User: I'd like to learn what makes a nanobody better against one target, an HTH dtxR-type domain-containing protein from Eubacteriales, possibly just one domain of it. Here are the starting sequences, with residues numbered sequentially along each chain.
Target: MELGKSKEDYLKAILILQKKIGNVHSVNVAEYMSVSKASVSVAVKQLRNKGYLVVDESGNLCFSQKGQKLASQVYERYDFLTKLFCQFGVPVEIARKDACLLEHDISNESFERLKCVFA
Starting nanobody: QVKLQESGGGLVQPGGSLRLSCASSVPLSRFLYMGWYRQAPGKQRELVAGISLNGITSYADSVKGRFTISRDDAKNTVFLQMNSLTTEDTAVYYCNAADLEDPSIYEYWGQGTQVTVSS

This is the structural model for those sequences.
């Protein structure tokens, strides 16, 4: 929404990885997203410059308050759409993929209406 | 904590039948989606059949009409009835479940059961 699809996907990936493994480094992001280390380095630098991420002394990727808010909003959409597709019988791997594609393109108005009906 | 235990694999002749079972240590209502996957040596794991919490089923094209997935909530068990087996069905079969609350983060896998179809 504020930042664009590619960078929002990085924030979501970092959030998911934090939930799965705790301490997240750029190598973990590269593996998870199936992208090069160079691509991750560029994206992390941009997100730091824009005030969404910080890197601690150990190299851990951490959210700023601004970063946490956006990552959580993106994850909420992703999680809801994944569940919705599964309720209709979409296999979970396909549901995740399609949720990831749709979460950036759906307006907030449409998303909130879906939540009201299918929540 | 969640444990999935597969059983029912074995050796069978072409044209034969097997029924796989996946017993869950928790009620099946804890899962948004459950599925059977298989992996032959040197190949990628593939979805064979799945069933949603709502009871909606899906099947890979290669098994449609031959395999049936079902669930018994009272027994906390998911079944895969496999009929008209061919050598192409030889694989390790895995039970998988996606968590109801965080299906994008938490998945559970069984240890696998070998199915071998040969004359």
């Amino acid at each position: 929404m504020e930042l664009g699809k590619s960078k929002e996907d990085y924030l979501k990936a970092i959030l998911i990885l934090q939930k799965k493994i705790g301490n997240v480094h750029s190598v973990n992001v590269a593996e998870y997203m199936s992208v090069s280390k160079a691509s991750v380095s560029v994206a992390v630098k941009q997100l730091r410059n824009k005030g969404y991420l910080v890197v601690d002394e150990s190299g851990n990727l951490c959210f700023s308050q601004k970063g946490q808010k956006l990552a959580s909003q993106v994850y909420e959409r992703y999680d809801f759409l994944t569940k919705l597709f599964c309720q209709f019988g979409v296999p979970v791997e396909i549901a995740r993929k399609d949720a990831c594609l749709l979460e950036h393109d759906i307006s907030n108005e449409s998303f909130e209406r879906l939540k009201c009906v299918f929540a | 904590q969640v444990k999935l235990q597969e059983s029912g694999g074995g050796l069978v002749q072409p044209g034969g039948s097997l029924r796989l079972s996946c017993a869950s240590s928790v009620p099946l209502s804890r899962f948004l989606y459950m599925g059977w996957y298989r992996q032959a040596p040197g190949k990628q794991r593939e979805l064979v059949a799945g069933i949603s919490l709502n009871g909606i089923t899906s099947y890979a094209d290669s098994v449609k009409g031959r395999f049936t997935i079902s669930r018994d909530d009272a027994k906390n068990t998911v079944f895969l009835q496999m009929n008209s087996l061919t050598t192409e069905d030889t694989a390790v079969y895995y039970c998988n479940a996606a968590d109801l609350e965080d299906p994008s983060i938490y998945e559970y896998w069984g240890q696998g059961t070998q199915v071998t179809v040969s004359s």
How does the starting design sit?

Expert: Everything here, structures and binding effects alike, is computed, not measured in a laboratory. In the model, all three CDRs touch the target, mostly on helices, with a loop at Gly89, Val90 and Pro91. From CDR1, binder Leu32 lies against target Lys83 and Cys86, and Tyr33 against Pro91 and Val92. In CDR2, the Asn54 side chain hydrogen-bonds to the backbone of target Gln87, Ile56 covers Phe88 and Gly89, and Ser58 meets Pro91. Framework residues Tyr37 and Leu47 reach target Glu93 and Pro91.

CDR3 does much of the work. Ala98 contacts target Val92, Ser104 contacts Tyr78, and Ile105 nestles among Lys19, Lys20 and Tyr75. Glu107 forms a salt bridge with target Arg96. The backbones of Glu101 and Pro103 hydrogen-bond to target Lys83 and Arg96, and Pro103 also rests on Lys83. One awkward spot is binder Asp102, close to target Asp79, which is also negative.

User: Start with that spot. What does L100N/D102Q do in CDR3?

Expert: It makes no real difference to the predicted binding, so the starting design remains the best design so far. Asp102 sat near target Asp79; Gln102 removes that like charge and hydrogen-bonds to target Tyr75. Residue 100 has only a marginal contact with target Lys83, whether Leu or Asn. Perhaps the neutral Gln gains too little, since it cannot form a salt bridge with the lysines nearby.

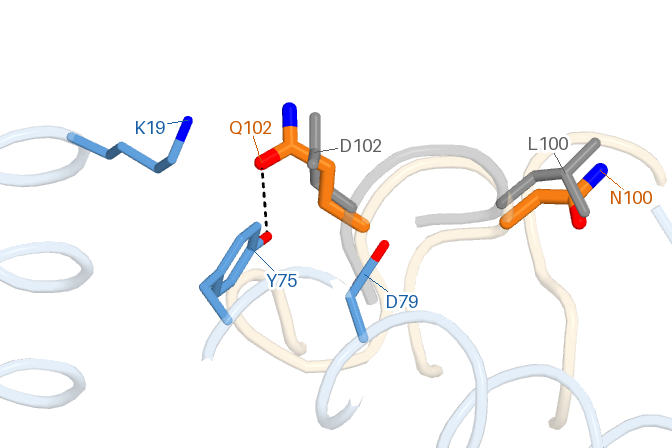
L100N/D102Q in close-up, with the old side chains gray, the new ones orange and target residues Lys19, Tyr75 and Asp79 blue. Throughout, dashed lines are the polar contacts of just the one model drawn; a bond that most other predictions lack is treated as absent in the text.

User: What if aromatic rings go in nearby, with L100F/E101F?

Expert: This design is a poorer predicted binder and is set aside. Leu100 made little contact, while Glu101 used its backbone to hydrogen-bond to target Lys83. Neither Phe is placed reliably in the model, so the contacts can't explain the loss. One possibility is that two bulky rings side by side are hard to fit here.

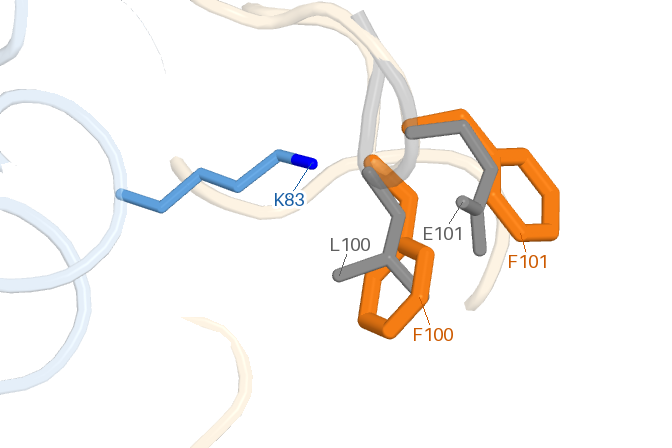
L100F/E101F in close-up beside target Lys83.

User: And S52T/S104D/E107D, which spans CDR2 and CDR3?

Expert: The modelled interface deteriorates sharply, and the starting design stays in place. Ser52 only grazed target Cys86, but Ser104 lay against Tyr78 and Glu107 paired with Arg96. None of the three new side chains has a dependable position. A likely contributor is the negative charge of Asp104, in a region that includes target Asp79, but the substitutions were not separated.

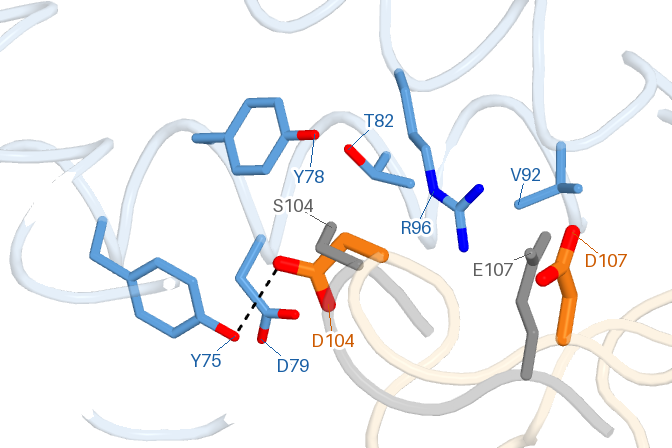
S104D and E107D in close-up, with target residues Tyr75, Tyr78, Asp79, Thr82, Val92 and Arg96.

User: Now D102E/E107G. One acid grows longer and another disappears.

Expert: It is a poorer predicted binder, so neither substitution is kept. Yet Glu102 does something Asp102 did not: it forms a salt bridge with target Lys19 and hydrogen-bonds to Tyr75. Ser104 also gains a hydrogen bond to target Asp79. Against that, Gly107 has no side chain to pair with target Arg96, and that lost salt bridge probably outweighs the gains.

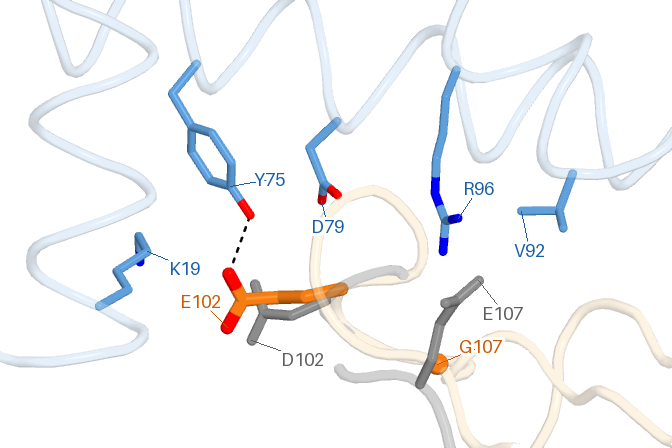
D102E/E107G in close-up, with target residues Lys19, Tyr75, Asp79, Val92 and Arg96.

User: Then consider E101K/D102E/I105V, which leaves Glu107 alone.

Expert: The modelled interface improves, and all three substitutions carry forward in the new best design so far. Glu102 again bridges to target Lys19 and hydrogen-bonds to Tyr75. Lys101 keeps the backbone hydrogen bond to target Lys83 that Glu101 made. Val105 still covers Lys19 and Tyr75 but gives up Lys20. The new salt bridge is the most visible gain, though the three changes came together and the credit can't be divided.

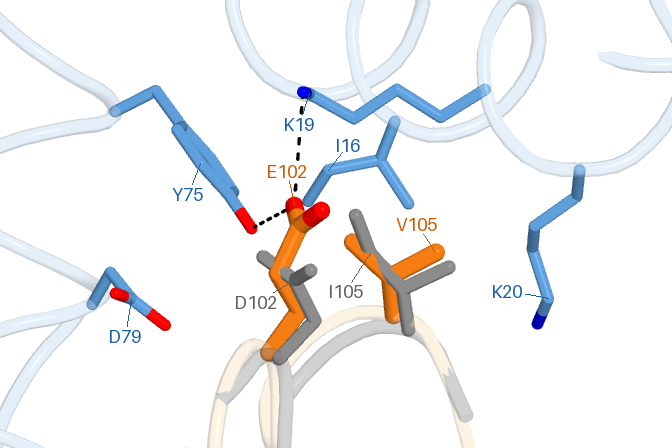
D102E and I105V in close-up, with target residues Ile16, Lys19, Lys20, Tyr75 and Asp79.

User: On that design, what about Y33K/S52D/S104N, with one substitution in each CDR?

Expert: It is a far poorer predicted binder, and the previous design stands. Tyr33 had covered target Pro91 and Val92, Ser52 had brushed Cys86 and Gly89, and Ser104 had touched Tyr78. The model can't place any of the replacements with confidence. Swapping an aromatic ring for a charged Lys beside proline and valine is a plausible part of the problem, but not an isolated one.

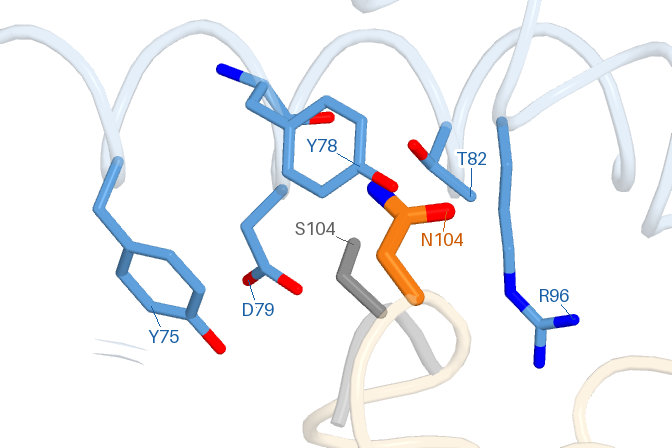
S104N in close-up, laid onto the earlier design's pose, with target residues Tyr75, Tyr78, Asp79, Thr82 and Arg96.

User: What do the gentler swaps L32I/Y106F do?

Expert: Together they give a better predicted binder, and both are kept. Ile32 holds on to target Lys83 and Cys86 and adds Gln87. Phe106 settles against Lys19, which Tyr106 had hardly met. Elsewhere, the Ser104 backbone gains a hydrogen bond to target Asp79, and Tyr33 shifts from Val92 towards Cys86 and Gly89. Slightly better hydrophobic cover may be the reason, but the pair was not split.

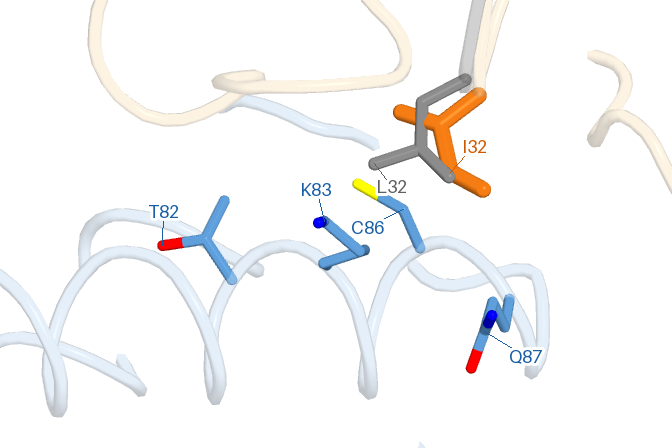
L32I in close-up, with target residues Thr82, Lys83, Cys86 and Gln87.

User: Suppose position 32 goes back and the acid shortens: I32L/E102D.

Expert: The modelled interface deteriorates, so Ile32 and Glu102 stay. Leu32 loses the contact with target Gln87. Asp102 keeps the hydrogen bond to target Tyr75 but no longer bridges to Lys19, and it still sits near the like-charged Asp79. The shorter acid probably falls short of the lysine, leaving the repulsion with less to offset it.

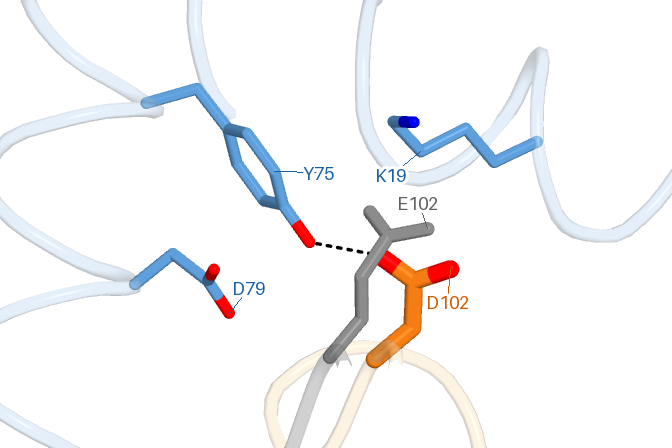
E102D in close-up, with target residues Lys19, Tyr75 and Asp79.

User: Next, Y33F/S52N/N54D, in CDR1 and CDR2.

Expert: This one is a much poorer predicted binder and is dropped. Tyr33 was resting on target Cys86, Gly89, Val90 and Pro91, Ser52 was at the edge of the contact, and the Asn54 side chain was hydrogen-bonded to the backbone of Gln87. All three new side chains lack a trustworthy position, so the contacts don't show which change does the harm.

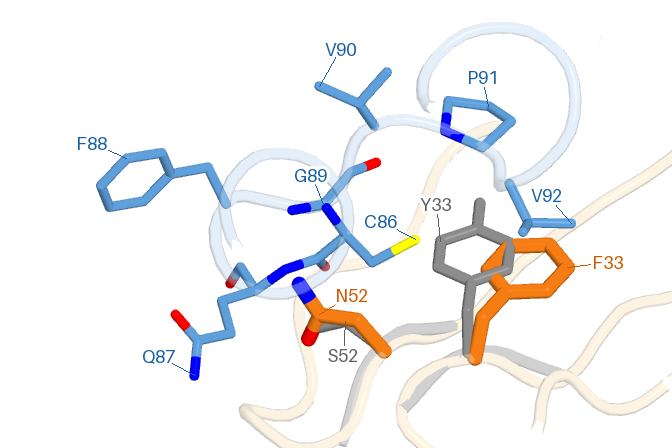
Y33F and S52N in close-up, laid onto the earlier design's pose, with target residues Cys86 to Val92.

User: How about P103Q/S104H, in the middle of CDR3?

Expert: Predicted binding falls steeply, and the best design so far is unchanged. Pro103 had contacted target Thr82 and Lys83, with its backbone hydrogen-bonded to Arg96. Ser104 had lain against Tyr78, Asp79 and Thr82, hydrogen-bonding to Asp79 through both side chain and backbone. Neither replacement is modelled confidently. His is much larger than Ser, so crowding is a reasonable guess.

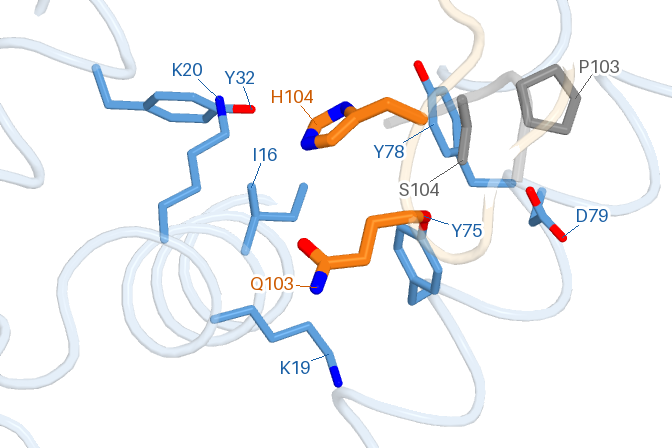
P103Q/S104H in close-up, with target residues Ile16, Lys19, Lys20, Tyr32, Tyr75, Tyr78 and Asp79.

User: Would S104R/V105I be different? Arg could at least attract Asp79.

Expert: The modelled interface again becomes far worse, and Ser104 and Val105 remain. Val105 had been packed among target Ile16, Lys19, Lys20 and Tyr75, next to the well-bonded Ser104. Neither new side chain can be placed reliably. An opposite charge near Asp79 evidently doesn't rescue this design, perhaps because Arg is too large for a spot that held Ser.

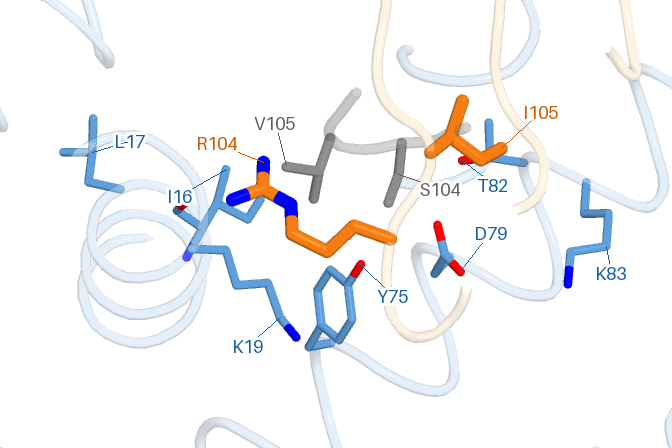
S104R/V105I in close-up, laid onto the earlier design's pose, with target residues Ile16, Leu17, Lys19, Tyr75, Asp79, Thr82 and Lys83.

User: What about S58N/F106Y, which restores the original Tyr106?

Expert: The prediction hardly moves, so the design isn't adopted. Asn58 makes firmer contact with target Pro91 than Ser58 did, while Tyr106 only skims Lys19 and Arg96 where Phe106 had packed against Lys19. A small gain and a small loss may simply cancel.

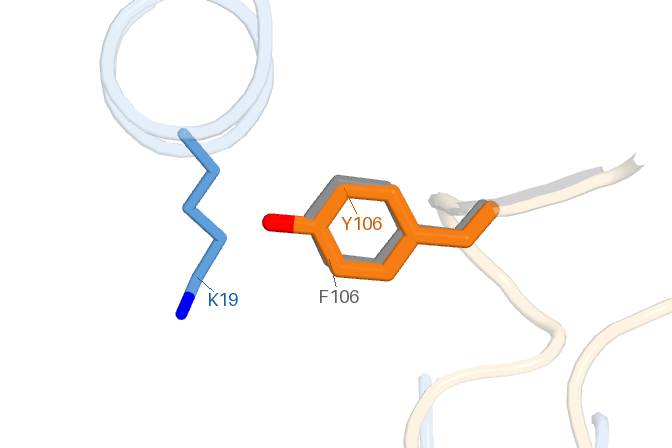
F106Y in close-up beside target Lys19.

User: And S52T/K101F?

Expert: It is a poorer predicted binder, and Ser52 and Lys101 are retained. Thr52 still makes only passing contacts, and Phe101 keeps the backbone hydrogen bond to target Lys83. The losses lie elsewhere: Asn54 no longer hydrogen-bonds to Gln87, Tyr33 leaves Cys86, and Tyr37 leaves Glu93. The pair seems to disturb its surroundings, though which member is responsible is unclear.

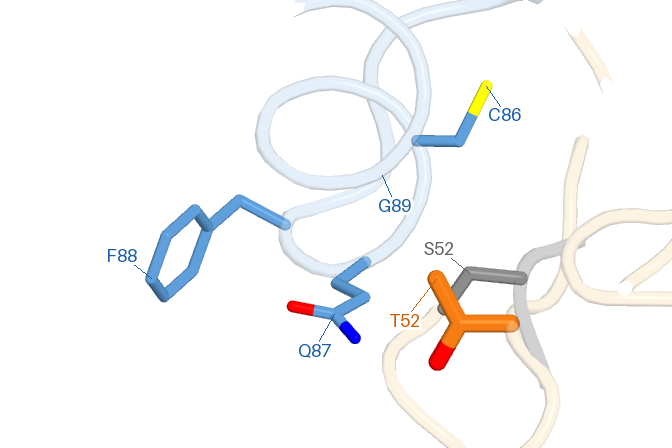
S52T in close-up, with target residues Cys86, Gln87, Phe88 and Gly89.

User: Try Y33F/I56L, then, which barely changes size or greasiness.

Expert: Even so, the modelled interface deteriorates badly, and neither substitution is kept. Tyr33 covered target Cys86, Gly89, Val90 and Pro91; Ile56 covered Phe88 and Gly89. Both replacements end up without a confident position. Phe lacks only Tyr's hydroxyl, so that group may matter, but the listed contacts show no hydrogen bond from it and don't account for the drop.

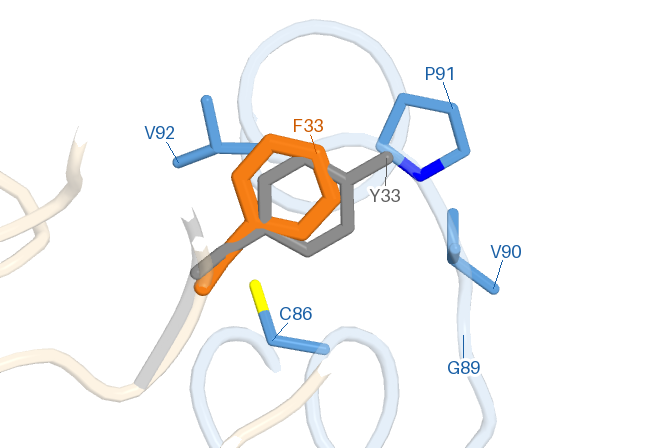
Y33F in close-up, with target residues Cys86, Gly89, Val90, Pro91 and Val92.

User: Staying in CDR2, what does L53I/S58Y do?

Expert: The modelled interface improves, and Ile53 and Tyr58 join the best design so far. Residue 53 has no steady contact with the target before or after. Ser58 had only brushed Gly89 and Pro91, whereas Tyr58 packs against target Pro91. An aromatic ring against a proline is a favorable match and the likelier source of the gain, though L53I wasn't tested apart.

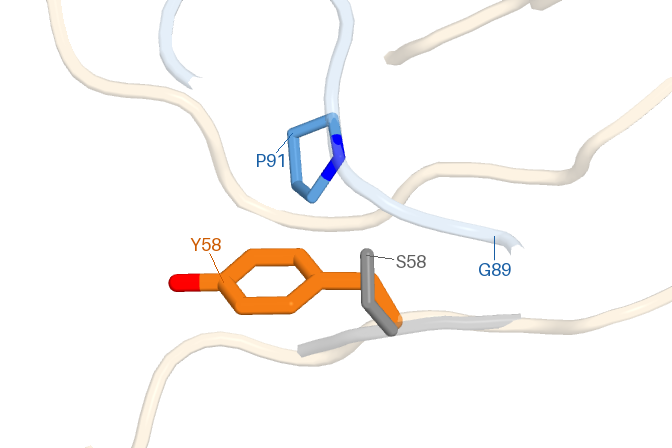
S58Y in close-up, with target residues Gly89 and Pro91.

User: Now A98I/L100F, which adds bulk at both ends of a short CDR3 stretch.

Expert: It is a far poorer predicted binder, so Ala98 and Leu100 stay. Ala98 lay against target Val92, and Leu100 just reached Lys83. Neither larger side chain finds a dependable place. Ile and Phe are hydrophobic enough, so lack of room is the more likely trouble.

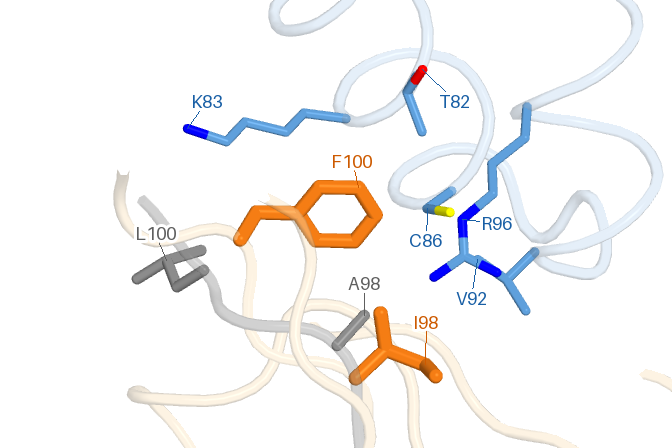
A98I/L100F in close-up, with target residues Thr82, Lys83, Cys86, Val92 and Arg96.

User: What if Y58E/E102S moves the acid from CDR3 to CDR2?

Expert: Predicted binding drops heavily, and the design is rejected. Glu58 merely grazes target Gly89, where Tyr58 had packed on Pro91. Ser102 loses both the salt bridge with Lys19 and the hydrogen bond to Tyr75. New hydrogen bonds from Tyr37 to target Glu93 and from Ser52 to the Gln87 backbone don't make up for it. Ser is probably too short and uncharged to replace Glu.

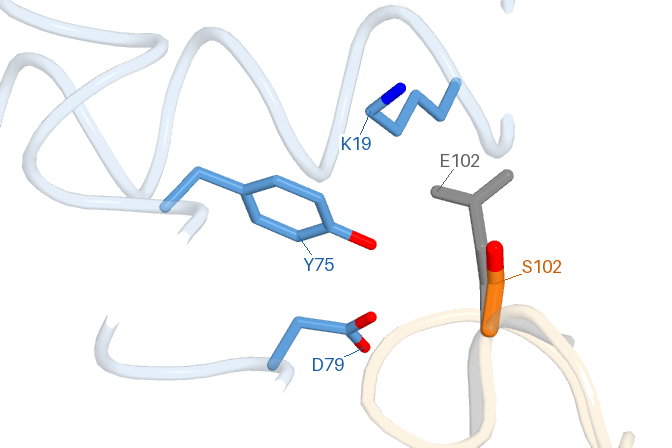
E102S in close-up, with target residues Lys19, Tyr75 and Asp79.

User: And Y33E/E107R?

Expert: This is a poorer predicted binder, and the previous design holds. Glu33 touches target Pro91 and Val92 and hydrogen-bonds to the Val92 backbone, but Tyr33's contacts with Cys86, Gly89 and Val90 are gone. Arg107 pairs with target Glu93 yet now sits near the like-charged Arg96, its former partner's place. That repulsion probably counts against it.

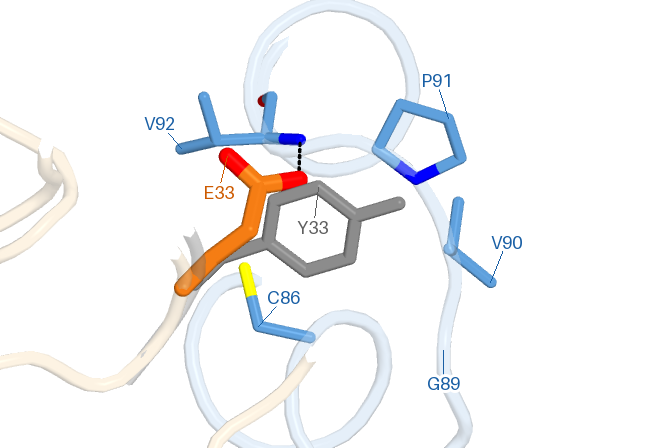
Y33E in close-up, with target residues Cys86, Gly89, Val90, Pro91 and Val92.

User: Which design ends up on top?

Expert: The one that gained L53I/S58Y. Relative to the start it carries L32I, L53I, S58Y, E101K, D102E, I105V and Y106F, and it is a far better predicted binder, with a moderately confident interface.
Final nanobody: QVKLQESGGGLVQPGGSLRLSCASSVPLSRFIYMGWYRQAPGKQRELVAGISINGITYYADSVKGRFTISRDDAKNTVFLQMNSLTTEDTAVYYCNAADLKEPSVFEYWGQGTQVTVSS

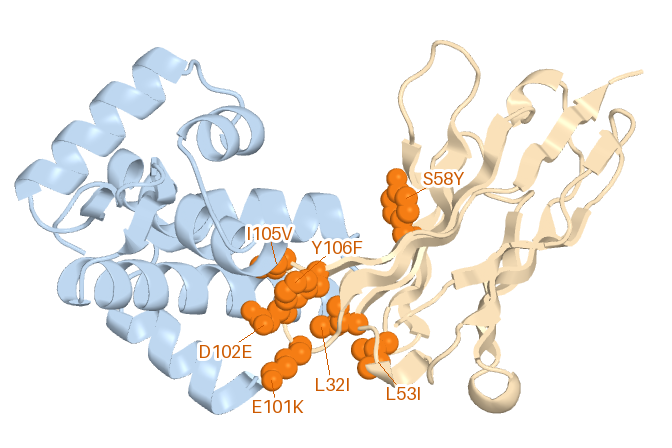
The whole final complex, with the target pale blue, the binder pale orange and the side chains that differ from the start shown as orange spheres.

User: So what does this target want from a binder?

Expert: The predictions favor matching charge at two places. Binder position 102 suits Glu, long enough to reach target Lys19; Asp and Ser lose that bridge, and Gln brings no gain. Position 107 also suits Glu, facing Arg96; designs with Asp, Gly or Arg there all fare worse, though always alongside other changes.

Around the target's Cys86 to Val92 stretch, they favor hydrophobic and aromatic cover: Tyr33, Ile56, Tyr58 on Pro91, and Ile32 beside Cys86. Phe, Lys and Glu at 33 all appear in poorer designs. Asn54 is worth keeping for its hydrogen bond to Gln87. In CDR3, Val105 and Phe106 suit the surface around Lys19, although Tyr106 may do about as well.

Small residues look best at 98 and 104. Asp, Asn, His and Arg at 104 all come with steep predicted losses, but never alone, so the case for Ser104 is strong rather than proven. Pro103 also seems best left in place. What to avoid is bulk at 98, 100, 101 or 104, acid near target Asp79 unless it also reaches Lys19, and positive charge facing Arg96.